Mutating a nanobody against a PilZ domain-containing protein

The nanobody covered a patch of beta strands and neighbouring loops on a PilZ domain-containing protein from Carnobacteriaceae. This surface mixed aromatic, aliphatic and polar side chains, with acidic and basic residues in the loops.

Target sequence: MLNRRRLFRVRIKGFEQATMINYANKKSTYNIILINISGNGLSFMSRKKFPISKYNKYTFRFELEGEKFELEGYIVRNSFKEEDRYIKYGVKLITLSTKKESELIRRINKYQSRHYRNNILEDQKY

Starting nanobody sequence: EVQLLESGGGEVQPGGSLRLSCAASGFTFSDAVLSWYRQAPGKQREWVSTILPSGRAFYAESVKGRFTISRDNAKNTLYLQMSSLRAEDTAVYYCAKFNLPGGPVTSPGARILYWGQGTLVTVKP

The two are predicted to dock like this:
């Protein structure tokens, strides 16, 4: 049986539009730039300061070639280079229910089969 | 209002070169994250290149080493220098600007990206 991390080998590579949503309190929605996504995390850029906390959960909503994705996670690291004027964030994705995880895997595999040959893609660290 | 106007497209032989330009207005150009995307007939739009305010640049693997993104903040103009062009580079090329306000997005239907009208690049076989 394949490791579930290996089933997420296909990654977004490039700068993609996305929204980050905090449903707590007044539901706040932020535009972000997704830089990459892997089997257990993603990274994004923003001009806004967000706290590192496992208690601040966000929903990340984006679209790849007509396929809509919605993933939940929390910020685990940041880095800032003044010349870039943007903060890069690392996010740990929250484990989905078995049903939702299976659906996500199916949708990622659909994207992969449309865009990649049978070559194995390596995971990227952000 | 954000305006992006691409130019410089045309027909070229394989191995040839073109320089695309994107004239921009309606935002602080020097602060923007700017990108080129392309869309080939019958295909989904794909990311080509991004340049940060610092001038730091990123490229899709398919164009790395052949394309160079640059910006001229004095002229509010984004460029894409394309060389070693191939048939698979045939596409409409779009200049894009990310909408990244410092606070929450509160307007329904607010755009994450602003796009130009595009400029057609055709690489003849």
């Amino acid at each position: 049986m394949l490791n579930r991390r290996r089933l997420f080998r296909v990654r977004i590579k490039g700068f993609e539009q996305a929204t980050m949503i905090n449903y707590a309190n007044k539901k706040s929605t932020y535009n972000i730039i997704l830089i990459n996504i892997s089997g257990n995390g993603l990274s994004f850029m923003s001009r806004k300061k967000f706290p590192i906390s496992k208690y601040n959960k966000y929903t990340f909503r984006f679209e790849l070639e007509g396929e809509k994705f919605e993933l939940e996670g929390y910020i685990v690291r940041n880095s800032f280079k003044e010349e870039d004027r943007y903060i890069k964030y690392g996010v740990k994705l929250i484990t989905l229910s078995t049903k939702k995880e299976s659906e996500l895997i199916r949708r990622i595999n659909k994207y992969q089969s449309r865009h990649y040959r049978n070559n194995i893609l390596e995971d990227q660290k952000y | 209002e954000v305006q992006l106007l691409e130019s410089g497209g045309g027909e070229v032989q394989p191995g040839g070169s073109l320089r695309l330009s994107c004239a921009a207005s309606g935002f602080t150009f020097s602060d923007a994250v700017l990108s080129w995307y392309r869309q080939a007939p019958g295909k989904q739009r794909e990311w080509v290149s991004t340049i940060l305010p610092s001038g730091r640049a990123f490229y899709a693997e398919s164009v790395k080493g052949r394309f160079t993104i640059s910006r001229d903040n004095a002229k509010n103009t984004l460029y894409l220098q394309m060389s070693s062009l191939r048939a698979e580079d045939t596409a409409v090329y779009y200049c894009a600007k990310f909408n990244l306000p410092g606070g929450p997005v509160t307007s329904p239907g607010a755009r994450i990206l602003y796009w130009g009208q595009g400029t057609l690049v055709t690489v003849k076989p």

Every structure and outcome here was computed from a model of the interface, and none was measured. Residues are numbered sequentially along each chain, without an antibody numbering scheme. Each step mutated the incumbent, meaning the best nanobody so far, so mutated positions always belong to the binder.

1. The first step changed CDR2: T to F at position 50, L to I at 52 and R to Q at 56. T50 had touched target F15, L52 had rested on target M45 and D84, and R56 had formed a salt bridge with target D84 near K81. The prediction flagged this variant as probably far looser than the starting design, which stayed the incumbent. No reliable pose emerged, so contacts could not explain the loss.

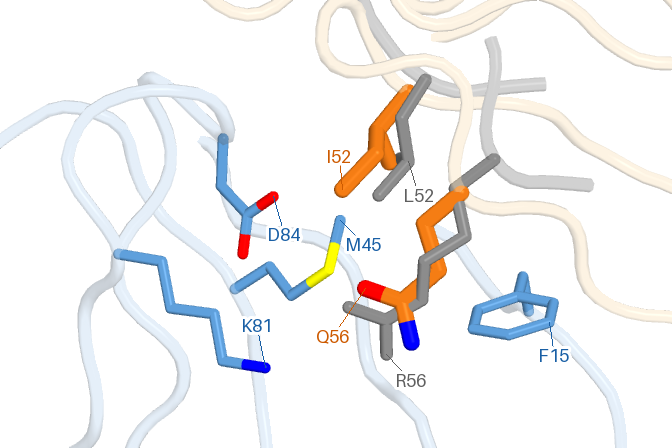
L52I and R56Q are shown with old side chains in gray, new ones in orange, and target F15, M45, K81 and D84 in blue. The close-ups each come from a single predicted structure, whose polar contacts are dashed; only those that persist from model to model count as bonds in the text.

2. I to F at position 112 replaced a CDR3 residue lying against target Q17, T19 and N31. Predicted target engagement improved, and F112 was carried forward. The ring contacted target Q17 and N31, while binder V105 gained packing with target T29 and binder N99 lost a backbone hydrogen bond to target N31. A flat ring may have suited the two amide side chains, though the gain could also have come from the loop resettling.

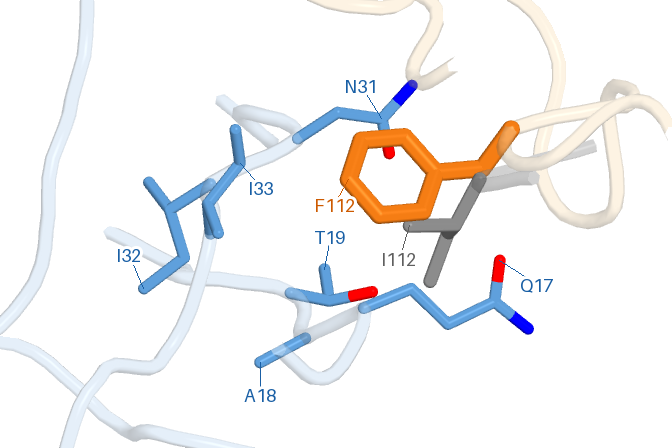
I112F is shown among target Q17, A18, T19 and N31.

3. This step combined S to H at position 54, R to T at 56 and F to L at 112. S54 had touched target E83 and hydrogen-bonded to D84, R56 had paired with target D84, and F112 had covered target Q17 and N31. The variant's computed affinity was similar to the incumbent's, and it was not kept. H54 hydrogen-bonded to the target's E83 backbone and T56 to its D84, while L112 retained only target Q17. The new polar contacts may have offset those lost.

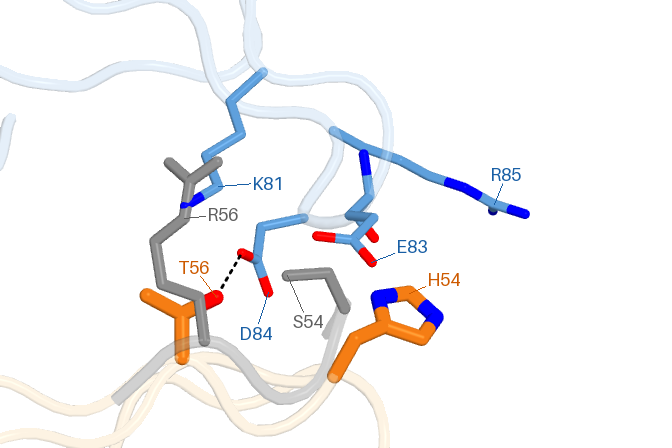
S54H and R56T are shown beside target K81, E83, D84 and R85.

4. The mutations were V to I at position 33, F to P at 98 and F to N at 112. V33 had contacted target I33 and Y86, F98 target F15, E16, Q17 and I33, and F112 target Q17 and N31. The modelled hold was neither tighter nor looser, so the incumbent stayed. P98 kept only target I33, N112 only target Q17, and binder I33 made little contact. New CDR2 contacts with target F15 and D84 possibly compensated.

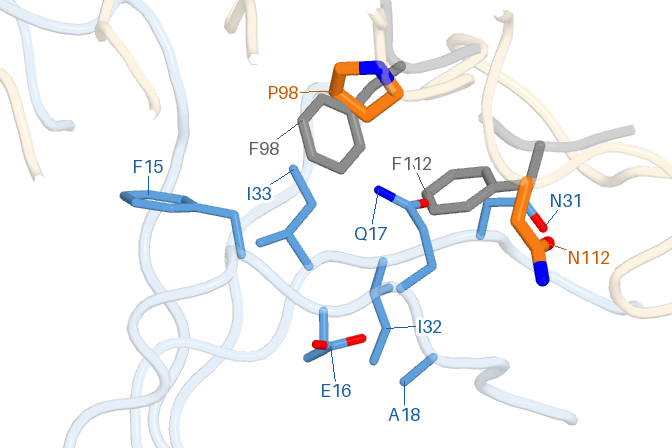
F98P and F112N are shown with target F15, Q17, N31 and I33.

5. G to E at position 102 added an acidic side chain where CDR3 had only grazed target K48. It was flagged as probably indistinguishable from the incumbent in predicted binding, and was set aside. E102 formed a salt bridge with target R47, but the pose shifted and the framework lost contacts with target F15 and E65. The gains and losses apparently cancelled.

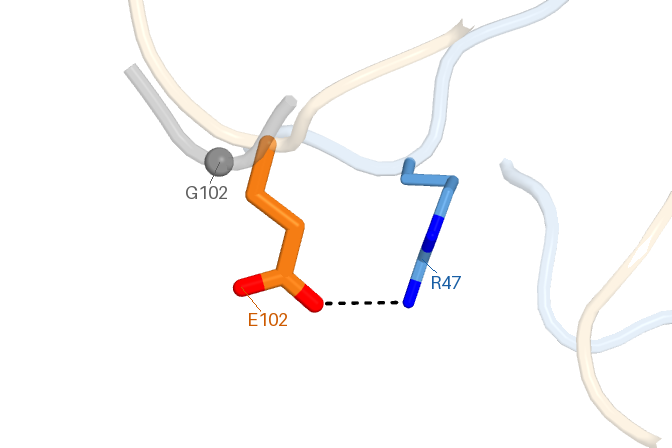
G102E is shown next to target R47.

6. Next came V to I at position 33, F to A at 58 and F to I at 112. The old residues had met target I33 and Y86, target F15, and target Q17 and N31, respectively. Computed engagement was comparable, leaving the incumbent in place. In a shifted pose, binder I33 brushed target M45, A58 still reached target F15, and I112 made a backbone hydrogen bond to target Q17. Repositioning may have made up for the two missing rings.

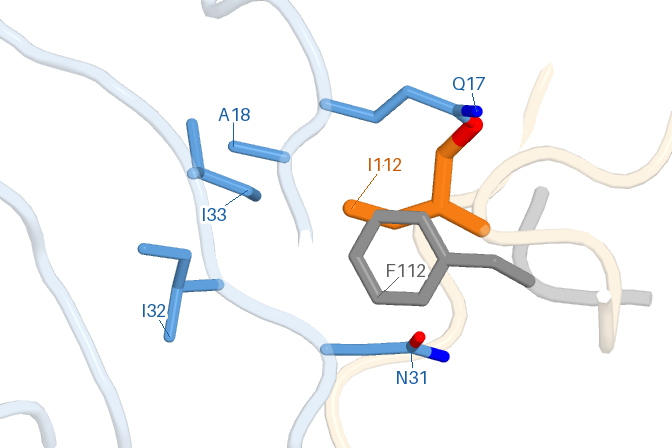
F112I is shown with target Q17, A18, N31, I32 and I33.

7. This step joined V to I at position 33, L to F at 52 and G to E at 102. V33 had lain against target I33 and Y86, L52 against target M45 and D84, and G102 just within reach of target K48. The variant's predicted affinity was higher, and all three mutations were kept. The pose moved, with F52 spanning target F15, M45, D84 and Y86, binder I33 meeting target M45, and E102 meeting target R47. The larger ring plausibly filled a mostly hydrophobic patch, but this step could not apportion the credit.

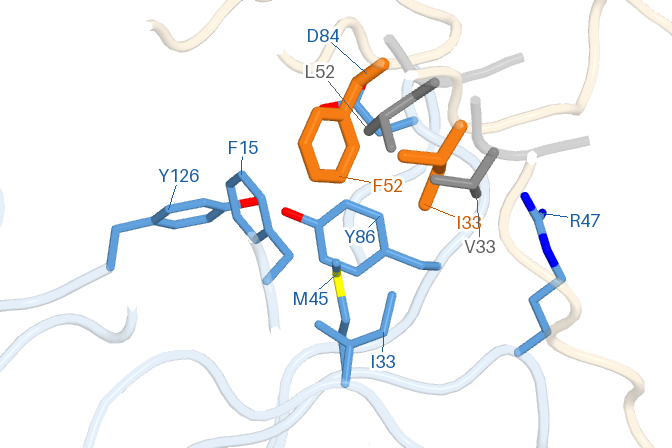
L52F and V33I are shown near target F15, I33, M45, D84 and Y86.

8. S to R at position 54 replaced a serine that had touched target E83 and hydrogen-bonded to target D84. The expected hold on the target was tighter, and R54 joined the incumbent. It formed a salt bridge with target E82 and lay along target E83 and R85. A long, positive side chain probably suited this acidic loop well enough to outweigh the like charge of R85.

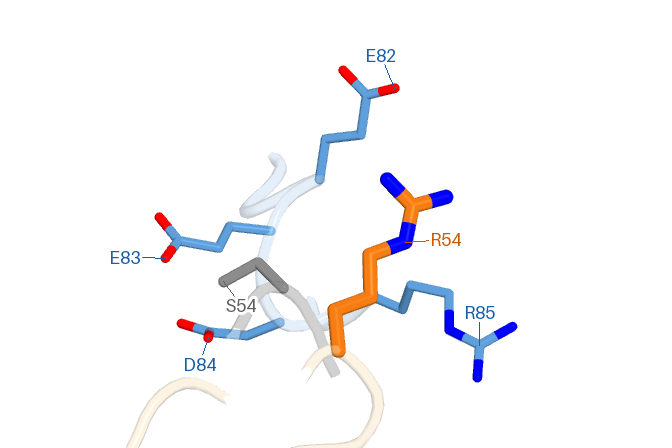
S54R is shown beside target E82, E83, D84 and R85.

9. The mutations were F to I at position 52, P to G at 53 and F to Q at 112. F52 had covered target F15, M45 and D84, P53 had skimmed target D84, and F112 had contacted target Q17, A18 and N31. The prediction flagged much looser binding, and the variant was dropped. I52 lost target M45, Q112 kept only target Q17, and the bridge from binder R54 to target E82 disappeared. Reduced packing and a more flexible CDR2 could both have contributed.

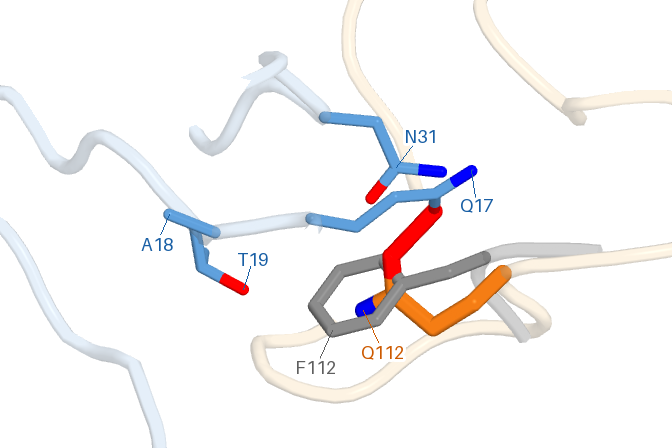
F112Q is shown with target Q17, A18, T19 and N31.

10. I to W at position 33 came with R to H at 56 and L to W at 100. Binder I33 had touched target Y86, R56 had paired with target D84, and L100 had nestled among target N31, I32, I33 and Y86. Modelled engagement was greatly reduced, so the incumbent stood. W33 reached target I33, M45 and Y86, H56 hydrogen-bonded to target D84, and W100 lay against target I33, S46 and R47. The tryptophans may have been too bulky, and the salt bridges to target E82 and D84 were both gone.

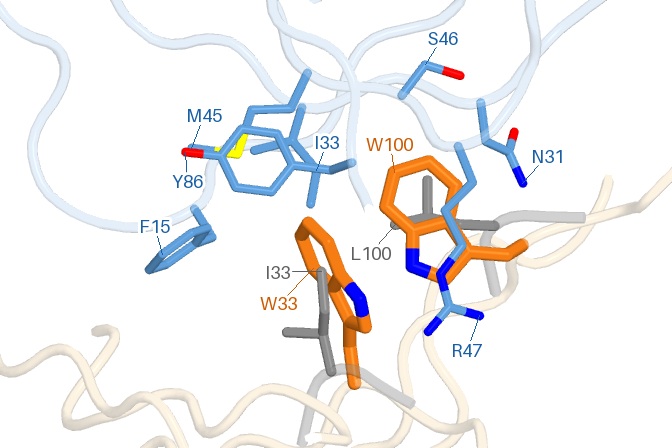
L100W and I33W are shown among target I33, M45, S46, R47 and Y86.

11. L to I at position 100 altered the branching of the side chain contacting target N31, I32, I33 and Y86. The variant's computed affinity was lower, and leucine was retained. I100 touched the same four residues, so the contacts did not explain the drop. Branching nearer the backbone perhaps fitted less comfortably.

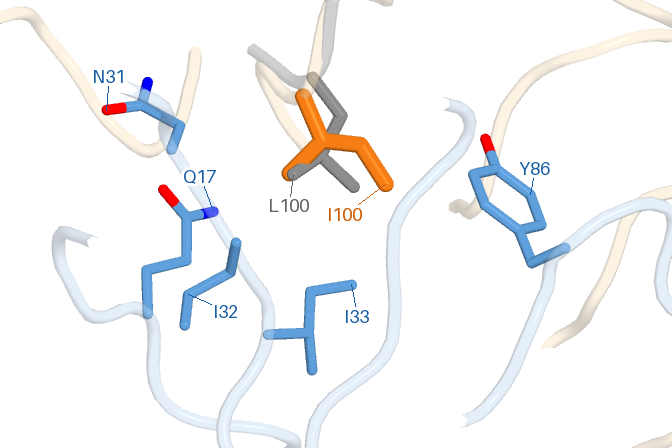
L100I is shown with target N31, I32, I33 and Y86.

12. F to L at position 52 restored the original residue where the ring had covered target F15, M45 and D84. The predicted hold was far looser, and F52 stayed. L52 only grazed target F15, while binder R54 lost its bridge to target E82 and binder R111 its backbone hydrogen bond to target N31. This single mutation suggested that, in this incumbent, the ring both filled space and supported contacts elsewhere.

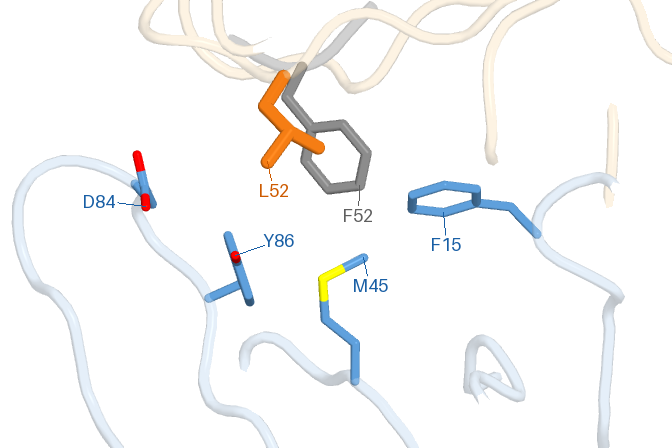
F52L is shown against target F15, M45, D84 and Y86.

13. Three CDR3 mutations followed: E to I at position 102, P to D at 108 and F to I at 112. E102 had leaned on target R47, P108 had brushed target R61, and F112 had covered target Q17, A18 and N31. The model flagged the set as probably looser, and it was not adopted. I102 touched target R47 and K48, D108 found no lasting partner, and I112 kept only target Q17. Lost ring packing may have mattered, although step 6 had tolerated I112 in another combination.

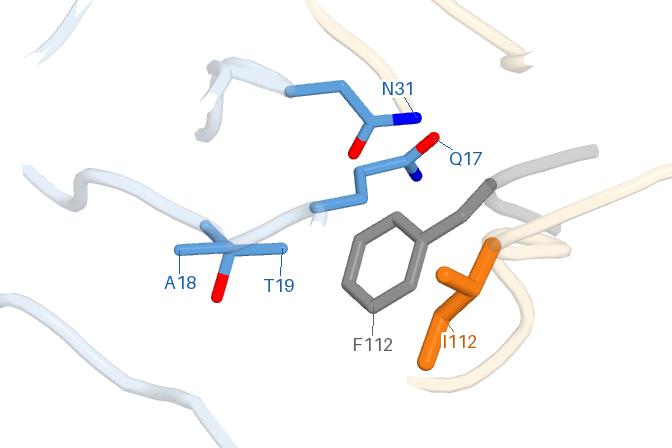
F112I is shown near target Q17, A18, T19 and N31.

14. V to T at position 105 swapped a methyl group for a hydroxyl. V105 had paired backbone to backbone with target T29 and packed against target T29 and N31. Predicted engagement was reduced, so valine remained. T105 kept the pairing and added hydrogen bonds to target T29, but no longer packed against it. The new bonds probably failed to repay the lost nonpolar contact and the cost of taking a hydroxyl out of water.

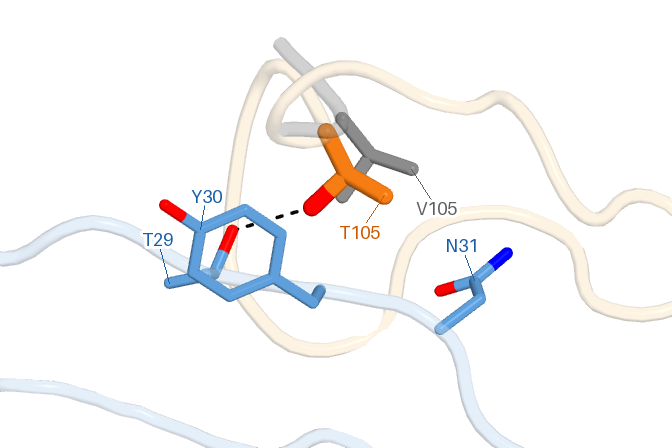
V105T is shown alongside target T29, Y30 and N31.

15. G to N at position 103 replaced a CDR3 glycine in glancing contact with target Y30. The variant's expected affinity was far lower, and glycine was kept. N103 had no consistent target partner, and the contacts offered little explanation. The loop may have needed a backbone shape that glycine adopts more easily.

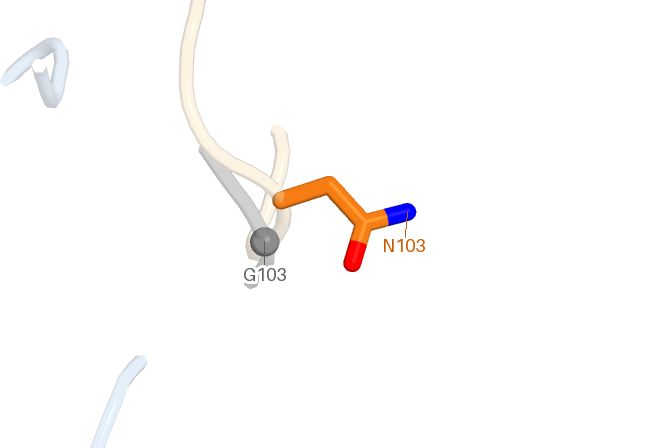
G103N is shown with no target residue near enough to draw.

16. This step made F to L at position 52, F to S at 58 and P to D at 104. F52 had contacted target F15, M45 and D84, F58 target F15, and P104 target Y30. The computed hold was much looser, and the incumbent was unchanged. L52 lost target M45, S58 traded target F15 for a hydrogen bond to the target's K13 backbone, and D104 made only faint contact. Given step 12, the mutation at 52 could have sufficed, leaving the other two effects uncertain.

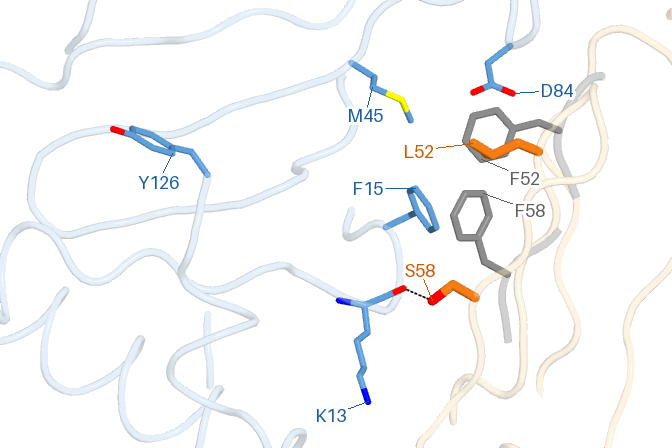
F52L and F58S are shown with target K13, F15, M45 and D84.

The best design overall was the incumbent from step 8, which was predicted to bind far better than the start. It carried V to I at position 33, L to F at 52, S to R at 54, G to E at 102 and I to F at 112.

Final nanobody sequence: EVQLLESGGGEVQPGGSLRLSCAASGFTFSDAILSWYRQAPGKQREWVSTIFPRGRAFYAESVKGRFTISRDNAKNTLYLQMSSLRAEDTAVYYCAKFNLPEGPVTSPGARFLYWGQGTLVTVKP

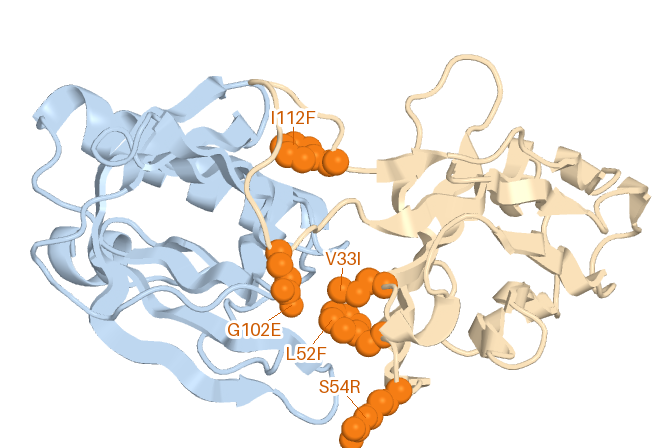
The whole final complex is shown with the target in pale blue, the binder in pale orange and the side chains that differ from the start as orange spheres.

In CDR2, the predictions favored an aromatic ring at position 52 over target F15 and M45, and a long, positive side chain at 54 reaching target E82. Binder R56 supplied another salt bridge, to target D84, though it was never tested alone. In CDR3, they favored leucine over isoleucine at 100 against target N31 to I33 and Y86, glycine at 103, and nonpolar valine at 105 beside target T29. Phenylalanine at 112 helped over target Q17 and N31, although some combinations tolerated its loss. The separate benefits of binder I33 and E102 remained unproven.

The predictions argued against shrinking position 52, making 105 polar or replacing the glycine at 103 with asparagine, and against the combination that put tryptophans at 33 and 100. An added hydrogen bond or salt bridge did not by itself ensure a predicted gain. The favored design paired close hydrophobic packing with positive charge facing the target's acidic loop.